User: The target is the RNA-binding protein KhpA: MKELLETMITPLIKYPEYLNIDVKEEPDKAVYHVIVHQDDVGRVIGKNGRVAKSIRTVVYAANRDKTRKVYVDIM

The starting binder is a nanobody: QLQLVESGGGLVQAGGSMRLSCAASGSDGEAVMGWHRQAPGKQRELVAAIFGDLTAYDDSVKGRFTISRDNTKNTVYLQMNSLKVEDTAVYYCARYSLEGNVVNYYWGQGTQVTVSS

In silico complex, binder last:
């Protein structure tokens, strides 16, 4: 999952060296905290949140364990 | 109204190549789309997705498979190279929609890919 997020986000950003994905896993959920350079936040979110919604769509579709909720938080 | 029609599956020897197609009648070109596969006894799993000019791949196929889209034909392709026996599965085209944090799937009927050693 973390590698999937890196694959999707890296082409969007100018400063890939600032990309950090921190994952908090619990028995019933996983939260992926995506941190990018402040100048890249707009590229990852996109107009009206469209890019972020697409990223979440793919991640949620990739989640094999449907009993665990997956959340993507973009900072 | 939305209809997803997969084609291109079949039997291929290990090391071979195959191209799957998914014609998405009634869909728009902005939709997030992808390919999933289901091997016998396994859950249906994401293989690749495409959204705009961006793509995502499962680690098991990265470097071997390429997803692409022809927006003028509303068709999504999966080029599969260096096929392995473990790639044997039914491959499903999917269109996604997201409501809150719940993904809704529109599935095609699936196409069998069998890789023989």
């Amino acid at each position: 999952m973390k590698e999937l997020l890196e694959t999707m986000i890296t082409p969007l950003i100018k400063y890939p060296e600032y990309l950090n994905i921190d994952v908090k896993e619990e028995p019933d959920k996983a939260v992926y905290h995506v941190i990018v350079h402040q100048d890249d936040v707009g590229r990852v979110i996109g107009k009206n949140g469209r890019v972020a919604k697409s990223i979440r769509t793919v991640v949620y579709a990739a989640n094999r364990d449907k009993t665990r909720k997956v959340y993507v938080d973009i900072m | 109204q939305l209809q997803l029609v997969e084609s291109g599956g079949g039997l291929v020897q290990a090391g071979g190549s195959m191209r799957l197609s998914c014609a998405a009648s009634g869909s728009d070109g902005e939709a997030v789309m992808g390919w999933h596969r289901q091997a016998p006894g396994k859950q249906r799993e994401l293989v690749a997705a495409i959204f705009g000019d961006l793509t995502a791949y499962d680690d098991s196929v990265k470097g071997r498979f390429t997803i692409s889209r022809d927006n003028t034909k509303n068709t999504v392709y999966l080029q599969m190279n260096s096929l392995k026996v473990e790639d044997t599965a039914v491959y499903y085209c999917a269109r996604y929609s997201l409501e809150g944090n719940v993904v809704n799937y529109y599935w095609g009927q699936g196409t069998q890919v069998t890789v023989s050693s």

Where does it sit?

Reply: On a mostly helical surface, where target Met8, Leu12, Val58, Tyr60 and Ala61 offer hydrophobic packing alongside polar Ser54 and Thr57 and the loop residue Arg64. Nothing here is measured; all structures and binding effects are model predictions. Numbering is sequential along each chain, not by antibody convention.

User: Each round compares binder mutations with the best design so far, the reference. Is p.Asp53Gly/p.Tyr96Leu likely to make the binder stickier?

Reply: Yes, it is predicted to be far stickier, and becomes the reference. In CDR3, Tyr96 touches target Thr57 and Ala61, while the smaller leucine keeps only Thr57. Binder Leu46 takes over from Tyr105 against target Ala61, and binder Phe51 gains target Ile55, suggesting a closer fit. Position 53 in CDR2 makes no lasting contact, but neither mutation is isolated.

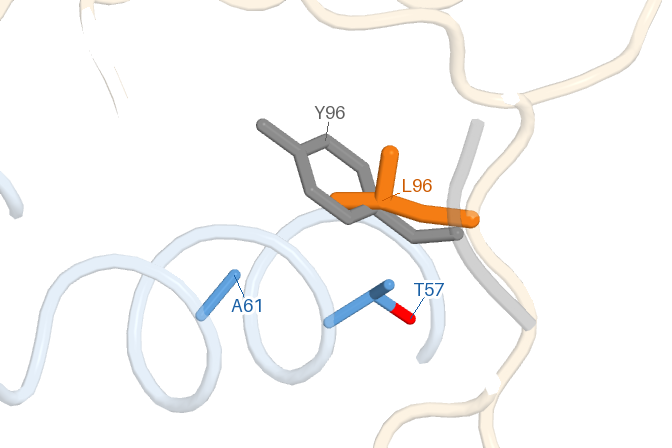
Binder p.Tyr96Leu, old side chain gray and new orange, with target Thr57 and Ala61 in blue. Dashes in these pictures mark polar contacts in a single prediction; a bond that most other predictions lack is treated as absent in the text.

User: Should p.Phe51Asn/p.Leu54Tyr bind worse than the reference?

Reply: Yes, far worse, by prediction. In CDR2, Phe51 lies against target Met8, Ser54, Ile55 and Val58, and Leu54 against target Leu12. The variant cannot be placed reliably; asparagine may underfill this largely hydrophobic patch, or tyrosine may crowd it.

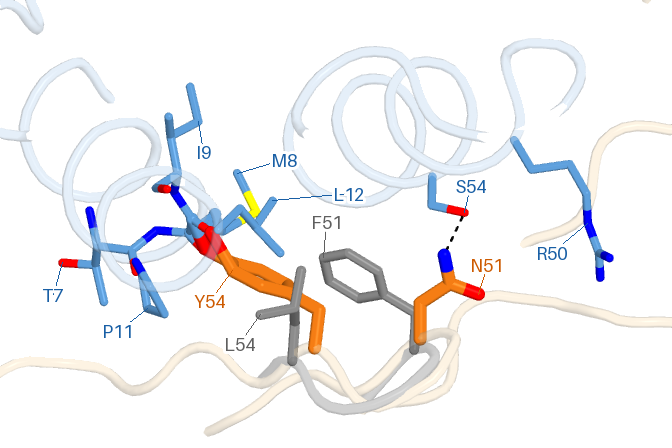
Mutations p.Phe51Asn/p.Leu54Tyr with target Met8, Leu12 and Ser54.

User: Would you estimate that p.Asp58Glu/p.Tyr105Phe strengthens, weakens or preserves binding?

Reply: Weakens it greatly, by this estimate. Binder Asp58 forms a salt bridge with target Arg64, and binder Tyr105 grazes target Ala61. No dependable pose emerges, and these contacts do not explain why such conservative changes cost so much.

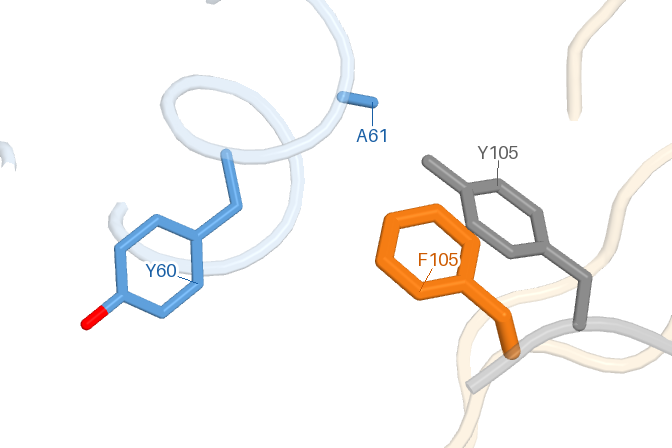
Mutation p.Tyr105Phe with target Tyr60 and Ala61.

User: Is p.Ala49Val/p.Thr55Trp likely to be stickier?

Reply: No, it is predicted to be less sticky. In CDR2, position 49 still meets target Val58, while 55 shifts its glancing contact from target Met8 to Thr7. Binder Leu46 and Ala56 lose target Ala61 and Met8 respectively, so the added bulk may push the surfaces apart.

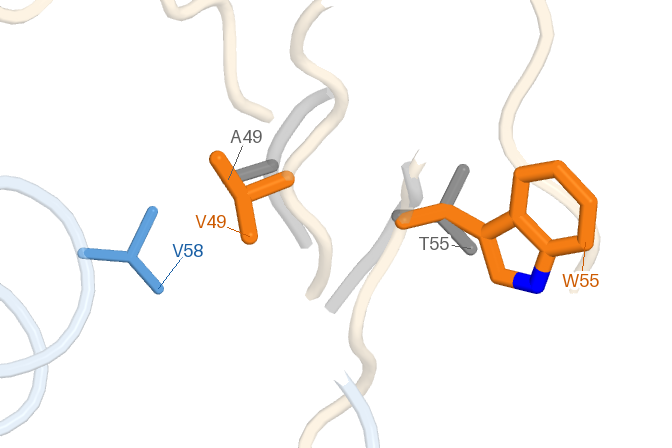
Mutations p.Ala49Val/p.Thr55Trp with target Val58.

User: Should p.Val32Ile/p.Leu96Phe bind worse?

Reply: Yes, it is expected to be much worse. Val32 in CDR1 rests on target Ser54, and binder Leu96 on target Thr57. The new arrangement is uncertain, but two larger side chains may crowd this helix.

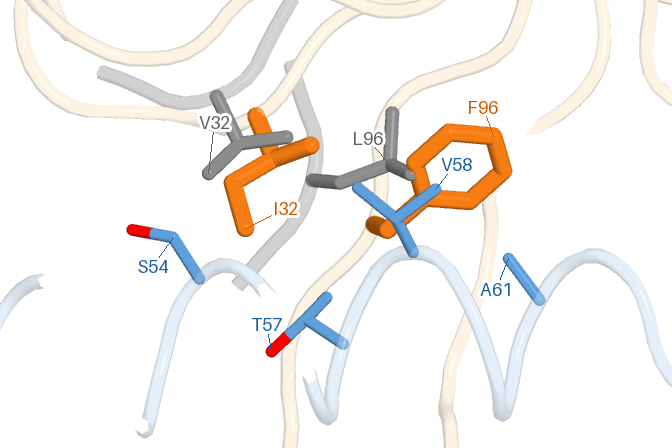
Mutations p.Val32Ile/p.Leu96Phe with target Ser54 and Thr57.

User: What is your estimate for p.Val32Phe/p.Leu96Ile?

Reply: It sharply weakens predicted binding. The same contacts are at stake, again without a trustworthy pose. The ring may be too large, or isoleucine's branch near the backbone may fit poorly.

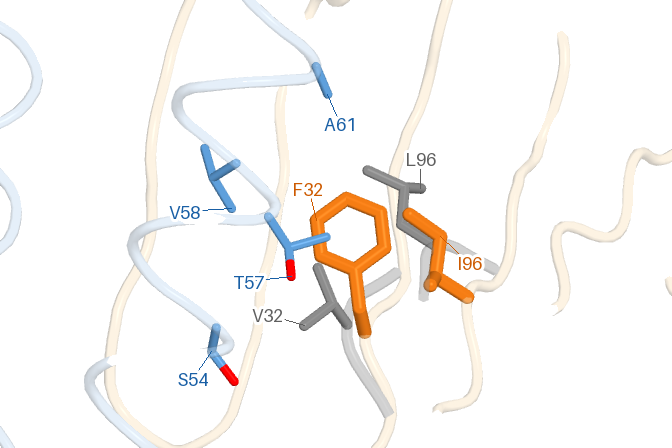
Mutations p.Val32Phe/p.Leu96Ile overlaid on the earlier pose, with target Ser54 and Thr57.

User: Is p.Leu96Gln/p.Ser97Arg likely to be stickier?

Reply: No, far less sticky in the model, with no reliable placement. Binder Leu96 normally covers target Thr57, which Ser97 only brushes. Burying a polar amide, or adding positive charge near target Lys53, could be responsible.

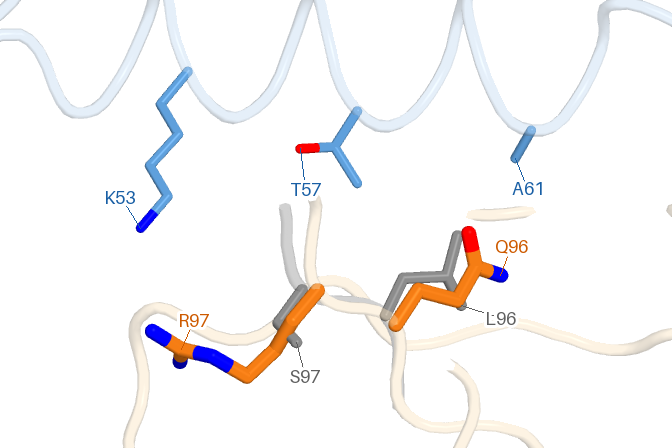
Mutations p.Leu96Gln/p.Ser97Arg with target Lys53, Thr57 and Ala61.

User: Should p.Leu54Ile/p.Asn101Gly bind worse than the reference?

Reply: Yes, far worse, as computed. Binder Leu54 touches target Leu12, and Asn101 in CDR3 meets target Tyr60 and Tyr71. The variant's pose is unresolved; glycine removes a side chain and may loosen the loop, though isoleucine could also contribute.

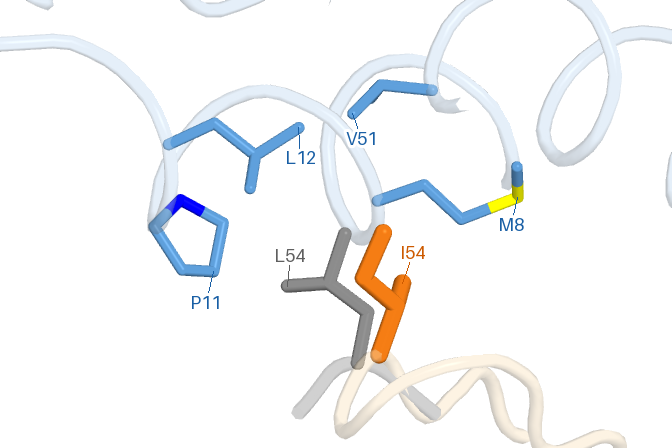
Mutation p.Leu54Ile with target Met8, Pro11 and Leu12.

User: Does p.Asp58Gly/p.Asn101Phe strengthen, weaken or preserve binding?

Reply: Roughly preserves it, by this estimate, so the reference stays. Binder Phe101 keeps both target tyrosines, Gly58 gives up the bridge to target Arg64, and binder Leu46 loses target Ala61. Either those contacts are dispensable or the new ring compensates.

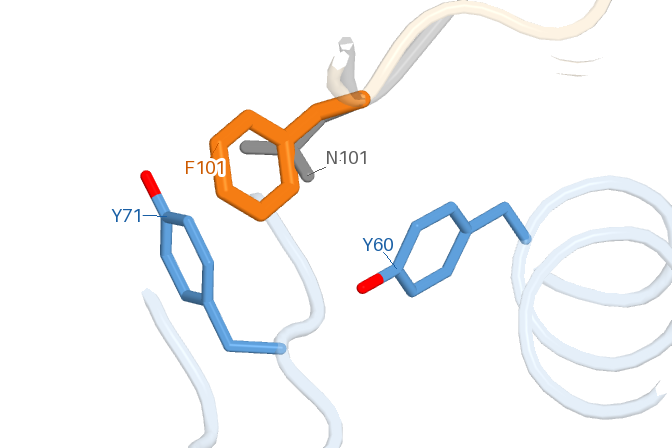
Mutation p.Asn101Phe with target Tyr60 and Tyr71.

User: Is p.Phe51Arg/p.Val103Glu likely to be stickier?

Reply: No, it is predicted to be much less sticky. Binder Phe51 covers the patch around target Met8, and Val103 in CDR3 sits against target Tyr60 and Ala61. Charges are costly to bury, which may explain the lack of a convincing pose.

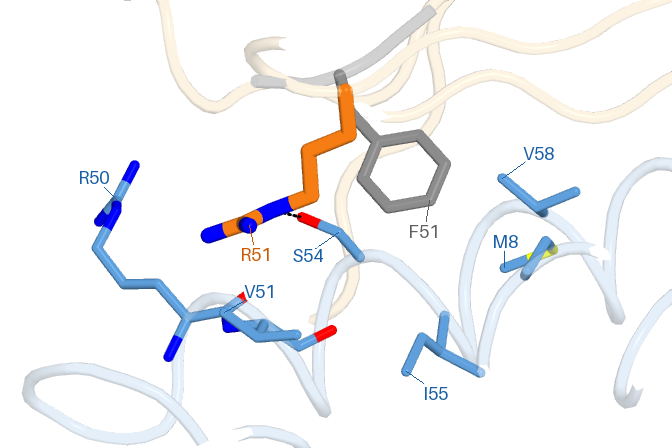
Mutation p.Phe51Arg with target Met8, Ile55 and Val58.

User: Should p.Tyr57Phe/p.Leu96Ser bind worse?

Reply: Yes, far worse in the model. Tyr57 in CDR2 only skims target Leu4, whereas binder Leu96 presses on target Thr57. Small, polar serine may leave a gap, but there is no reliable structure to check.

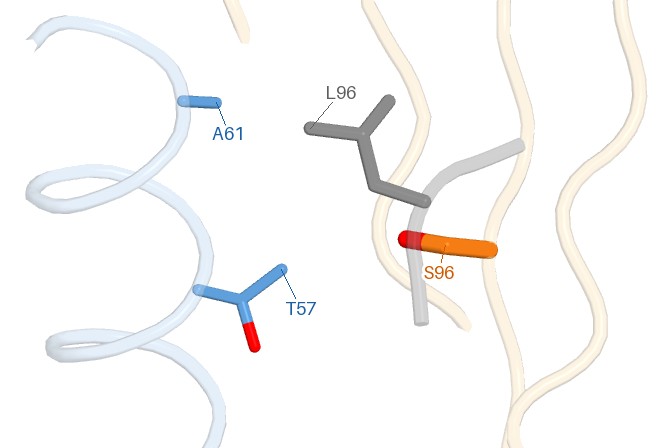
Mutation p.Leu96Ser overlaid on the earlier pose, with target Thr57 and Ala61.

User: What is your best estimate for p.Ala31Tyr/p.Leu54Ile?

Reply: It strengthens predicted binding and becomes the reference. Where binder Leu54 reaches only target Leu12, isoleucine adds Met8 and Pro11. Position 31 in CDR1 has no stable contact either way. The wider hydrophobic packing is a plausible cause, and casts suspicion on Gly101 in the earlier pairing.

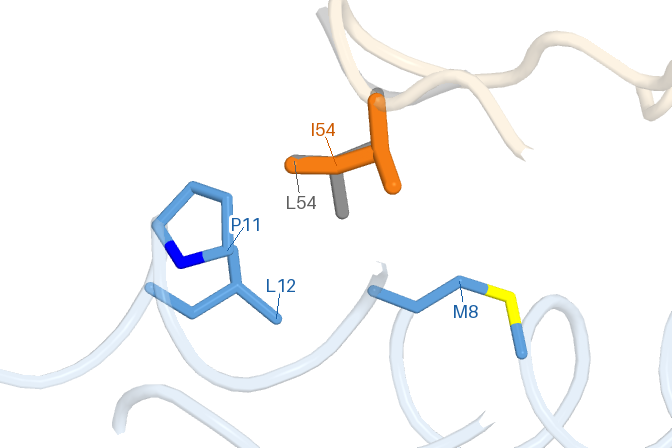
Mutation p.Leu54Ile with target Met8, Pro11 and Leu12.

User: Is p.Glu30Asp/p.Gly53Asp likely to be stickier?

Reply: No, predicted binding is about unchanged, and neither mutation is kept. Glu30 in CDR1 hardly reaches target Arg50, while aspartate forms a salt bridge with it. Binder position 53 still lacks a steady partner. The effects may be small or may cancel.

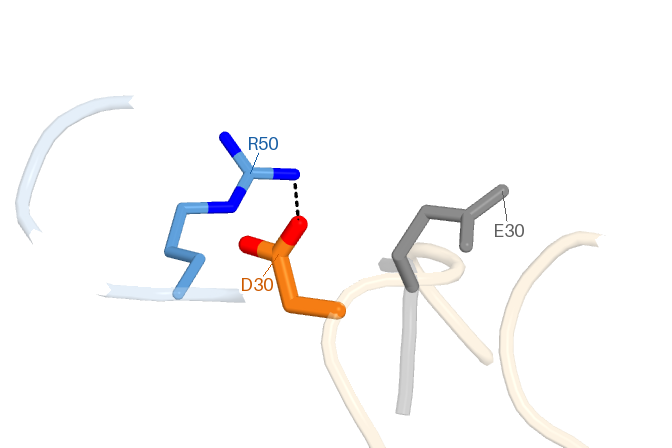
Mutation p.Glu30Asp with target Arg50.

User: Should p.Ala56Leu/p.Leu96Gln bind worse?

Reply: Yes, it is expected to be far worse, with no settled pose. Ala56 in CDR2 fits against target Met8, where leucine may lack room. Glutamine again replaces the nonpolar contact with target Thr57.

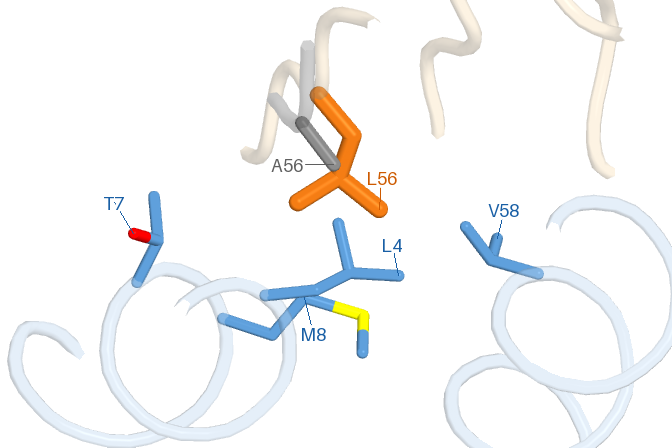
Mutation p.Ala56Leu with target Leu4, Thr7 and Met8.

User: Does p.Ile54Val/p.Leu98Gln strengthen, weaken or preserve binding?

Reply: Weakens it greatly, by this estimate. Binder Val54 loses target Pro11. Leu98 in CDR3 spans target Lys53, Arg56, Thr57 and Tyr60; glutamine keeps the Tyr60 packing and hydrogen bonds to Thr57. Binder Asn101 also gains hydrogen bonds to target Tyr60 and Tyr71. These bonds, which compete with water, apparently cannot repay the lost packing.

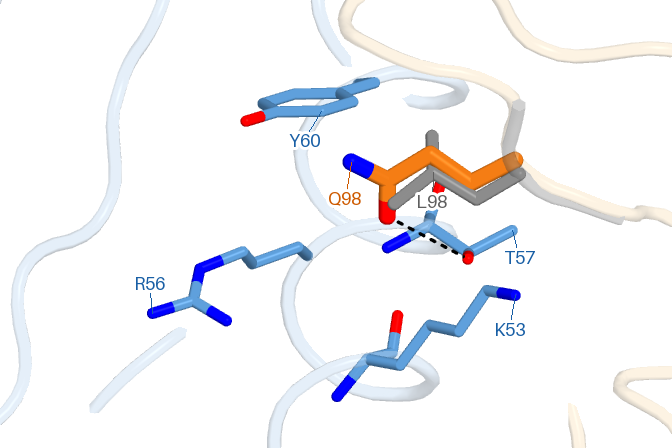
Mutation p.Leu98Gln with target Lys53, Arg56, Thr57 and Tyr60.

User: Is p.Val103Arg/p.Tyr105Leu likely to be stickier?

Reply: No, far less sticky, as modelled. Binder Val103 contacts target Tyr60 and Ala61, with binder Tyr105 at the margin. The new contacts are uncertain, but long, charged arginine seems a poor substitute for compact valine.

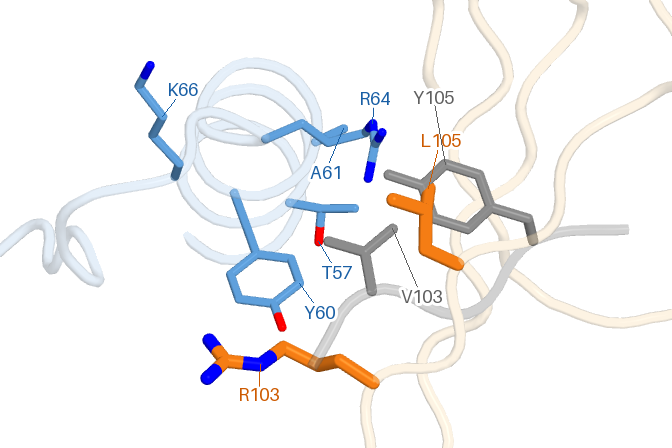
Mutations p.Val103Arg/p.Tyr105Leu with target Tyr60, Ala61, Arg64 and Lys66.

User: Should p.Ser97Tyr/p.Asn101Phe bind worse?

Reply: No, it is predicted to be about the same, so the reference stands. Binder position 97 still only brushes target Thr57. In this reference, binder Asn101 rests on target Tyr71 alone; phenylalanine adds Tyr60 without evident benefit.

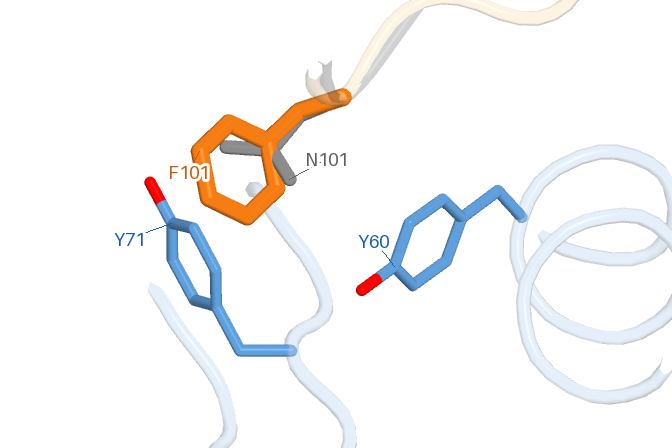
Mutation p.Asn101Phe with target Tyr60 and Tyr71.

User: What is your estimate for p.Asn101Leu/p.Val103Trp?

Reply: It greatly weakens predicted binding. The original binder residues lie against target Tyr71, Tyr60 and Ala61. The variant has no dependable pose; tryptophan may overfill valine's space, though leucine cannot be excluded.

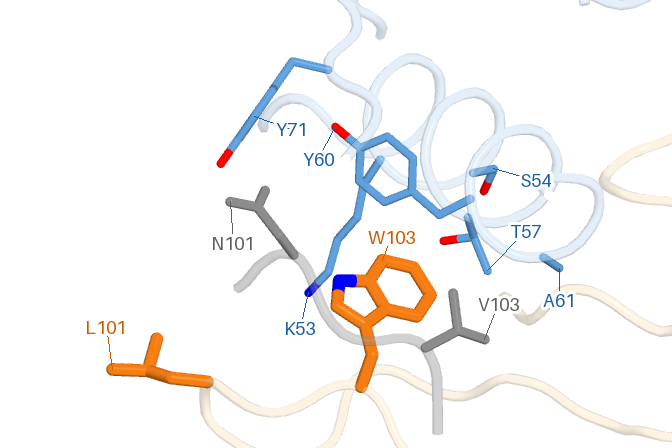
Mutations p.Asn101Leu/p.Val103Trp overlaid on the earlier pose, with target Tyr60, Ala61 and Tyr71.

User: Is p.Asp28Ile/p.Glu30Asp likely to be stickier?

Reply: Yes, it is predicted to be stickier, and becomes the reference. Binder Asp30 again turns a faint contact with target Arg50 into a salt bridge. Position 28 in CDR1 has no persistent contact before or after. That bridge brings no net gain alongside binder Asp53, so contacts alone do not explain the improvement.

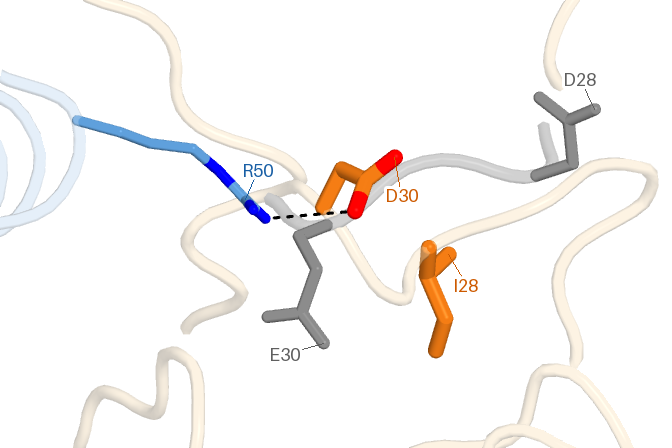
Mutations p.Asp28Ile/p.Glu30Asp with target Arg50.

User: Which design is best overall?

Reply: That reference, predicted to bind far better than the start. It carries p.Asp28Ile/p.Glu30Asp/p.Ala31Tyr/p.Asp53Gly/p.Leu54Ile/p.Tyr96Leu: QLQLVESGGGLVQAGGSMRLSCAASGSIGDYVMGWHRQAPGKQRELVAAIFGGITAYDDSVKGRFTISRDNTKNTVYLQMNSLKVEDTAVYYCARLSLEGNVVNYYWGQGTQVTVSS

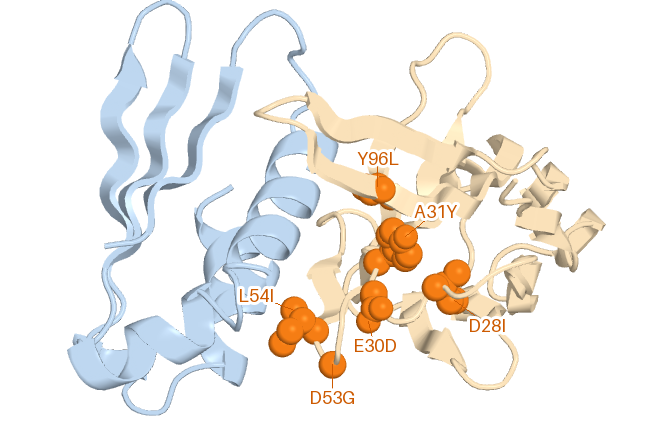
The final complex, target pale blue and binder pale orange, with side chains differing from the start as orange spheres.

User: What does this target want from a binder?

Reply: The predictions favor closely fitted hydrophobic side chains. In CDR2, aromatic Phe51 and branched Ile54 cover the patch around target Met8, Leu12 and Val58, flanked by small binder Ala49 and Ala56. Binder Val32, Leu96, Leu98 and Val103 supply aliphatic packing along the target helix from Lys53 to Ala61. Acidic binder residues meet the target's arginines: Asp30 pairs with Arg50, and Glu45 and Asp58 with Arg64. Binder position 101 accepts asparagine or phenylalanine.

Because the mutations come in pairs, individual preferences remain inferences. Still, the predictions favor avoiding polar or charged replacements at binder positions 51, 96, 98 and 103, and extra bulk at 32, 49, 56, 96 and 103.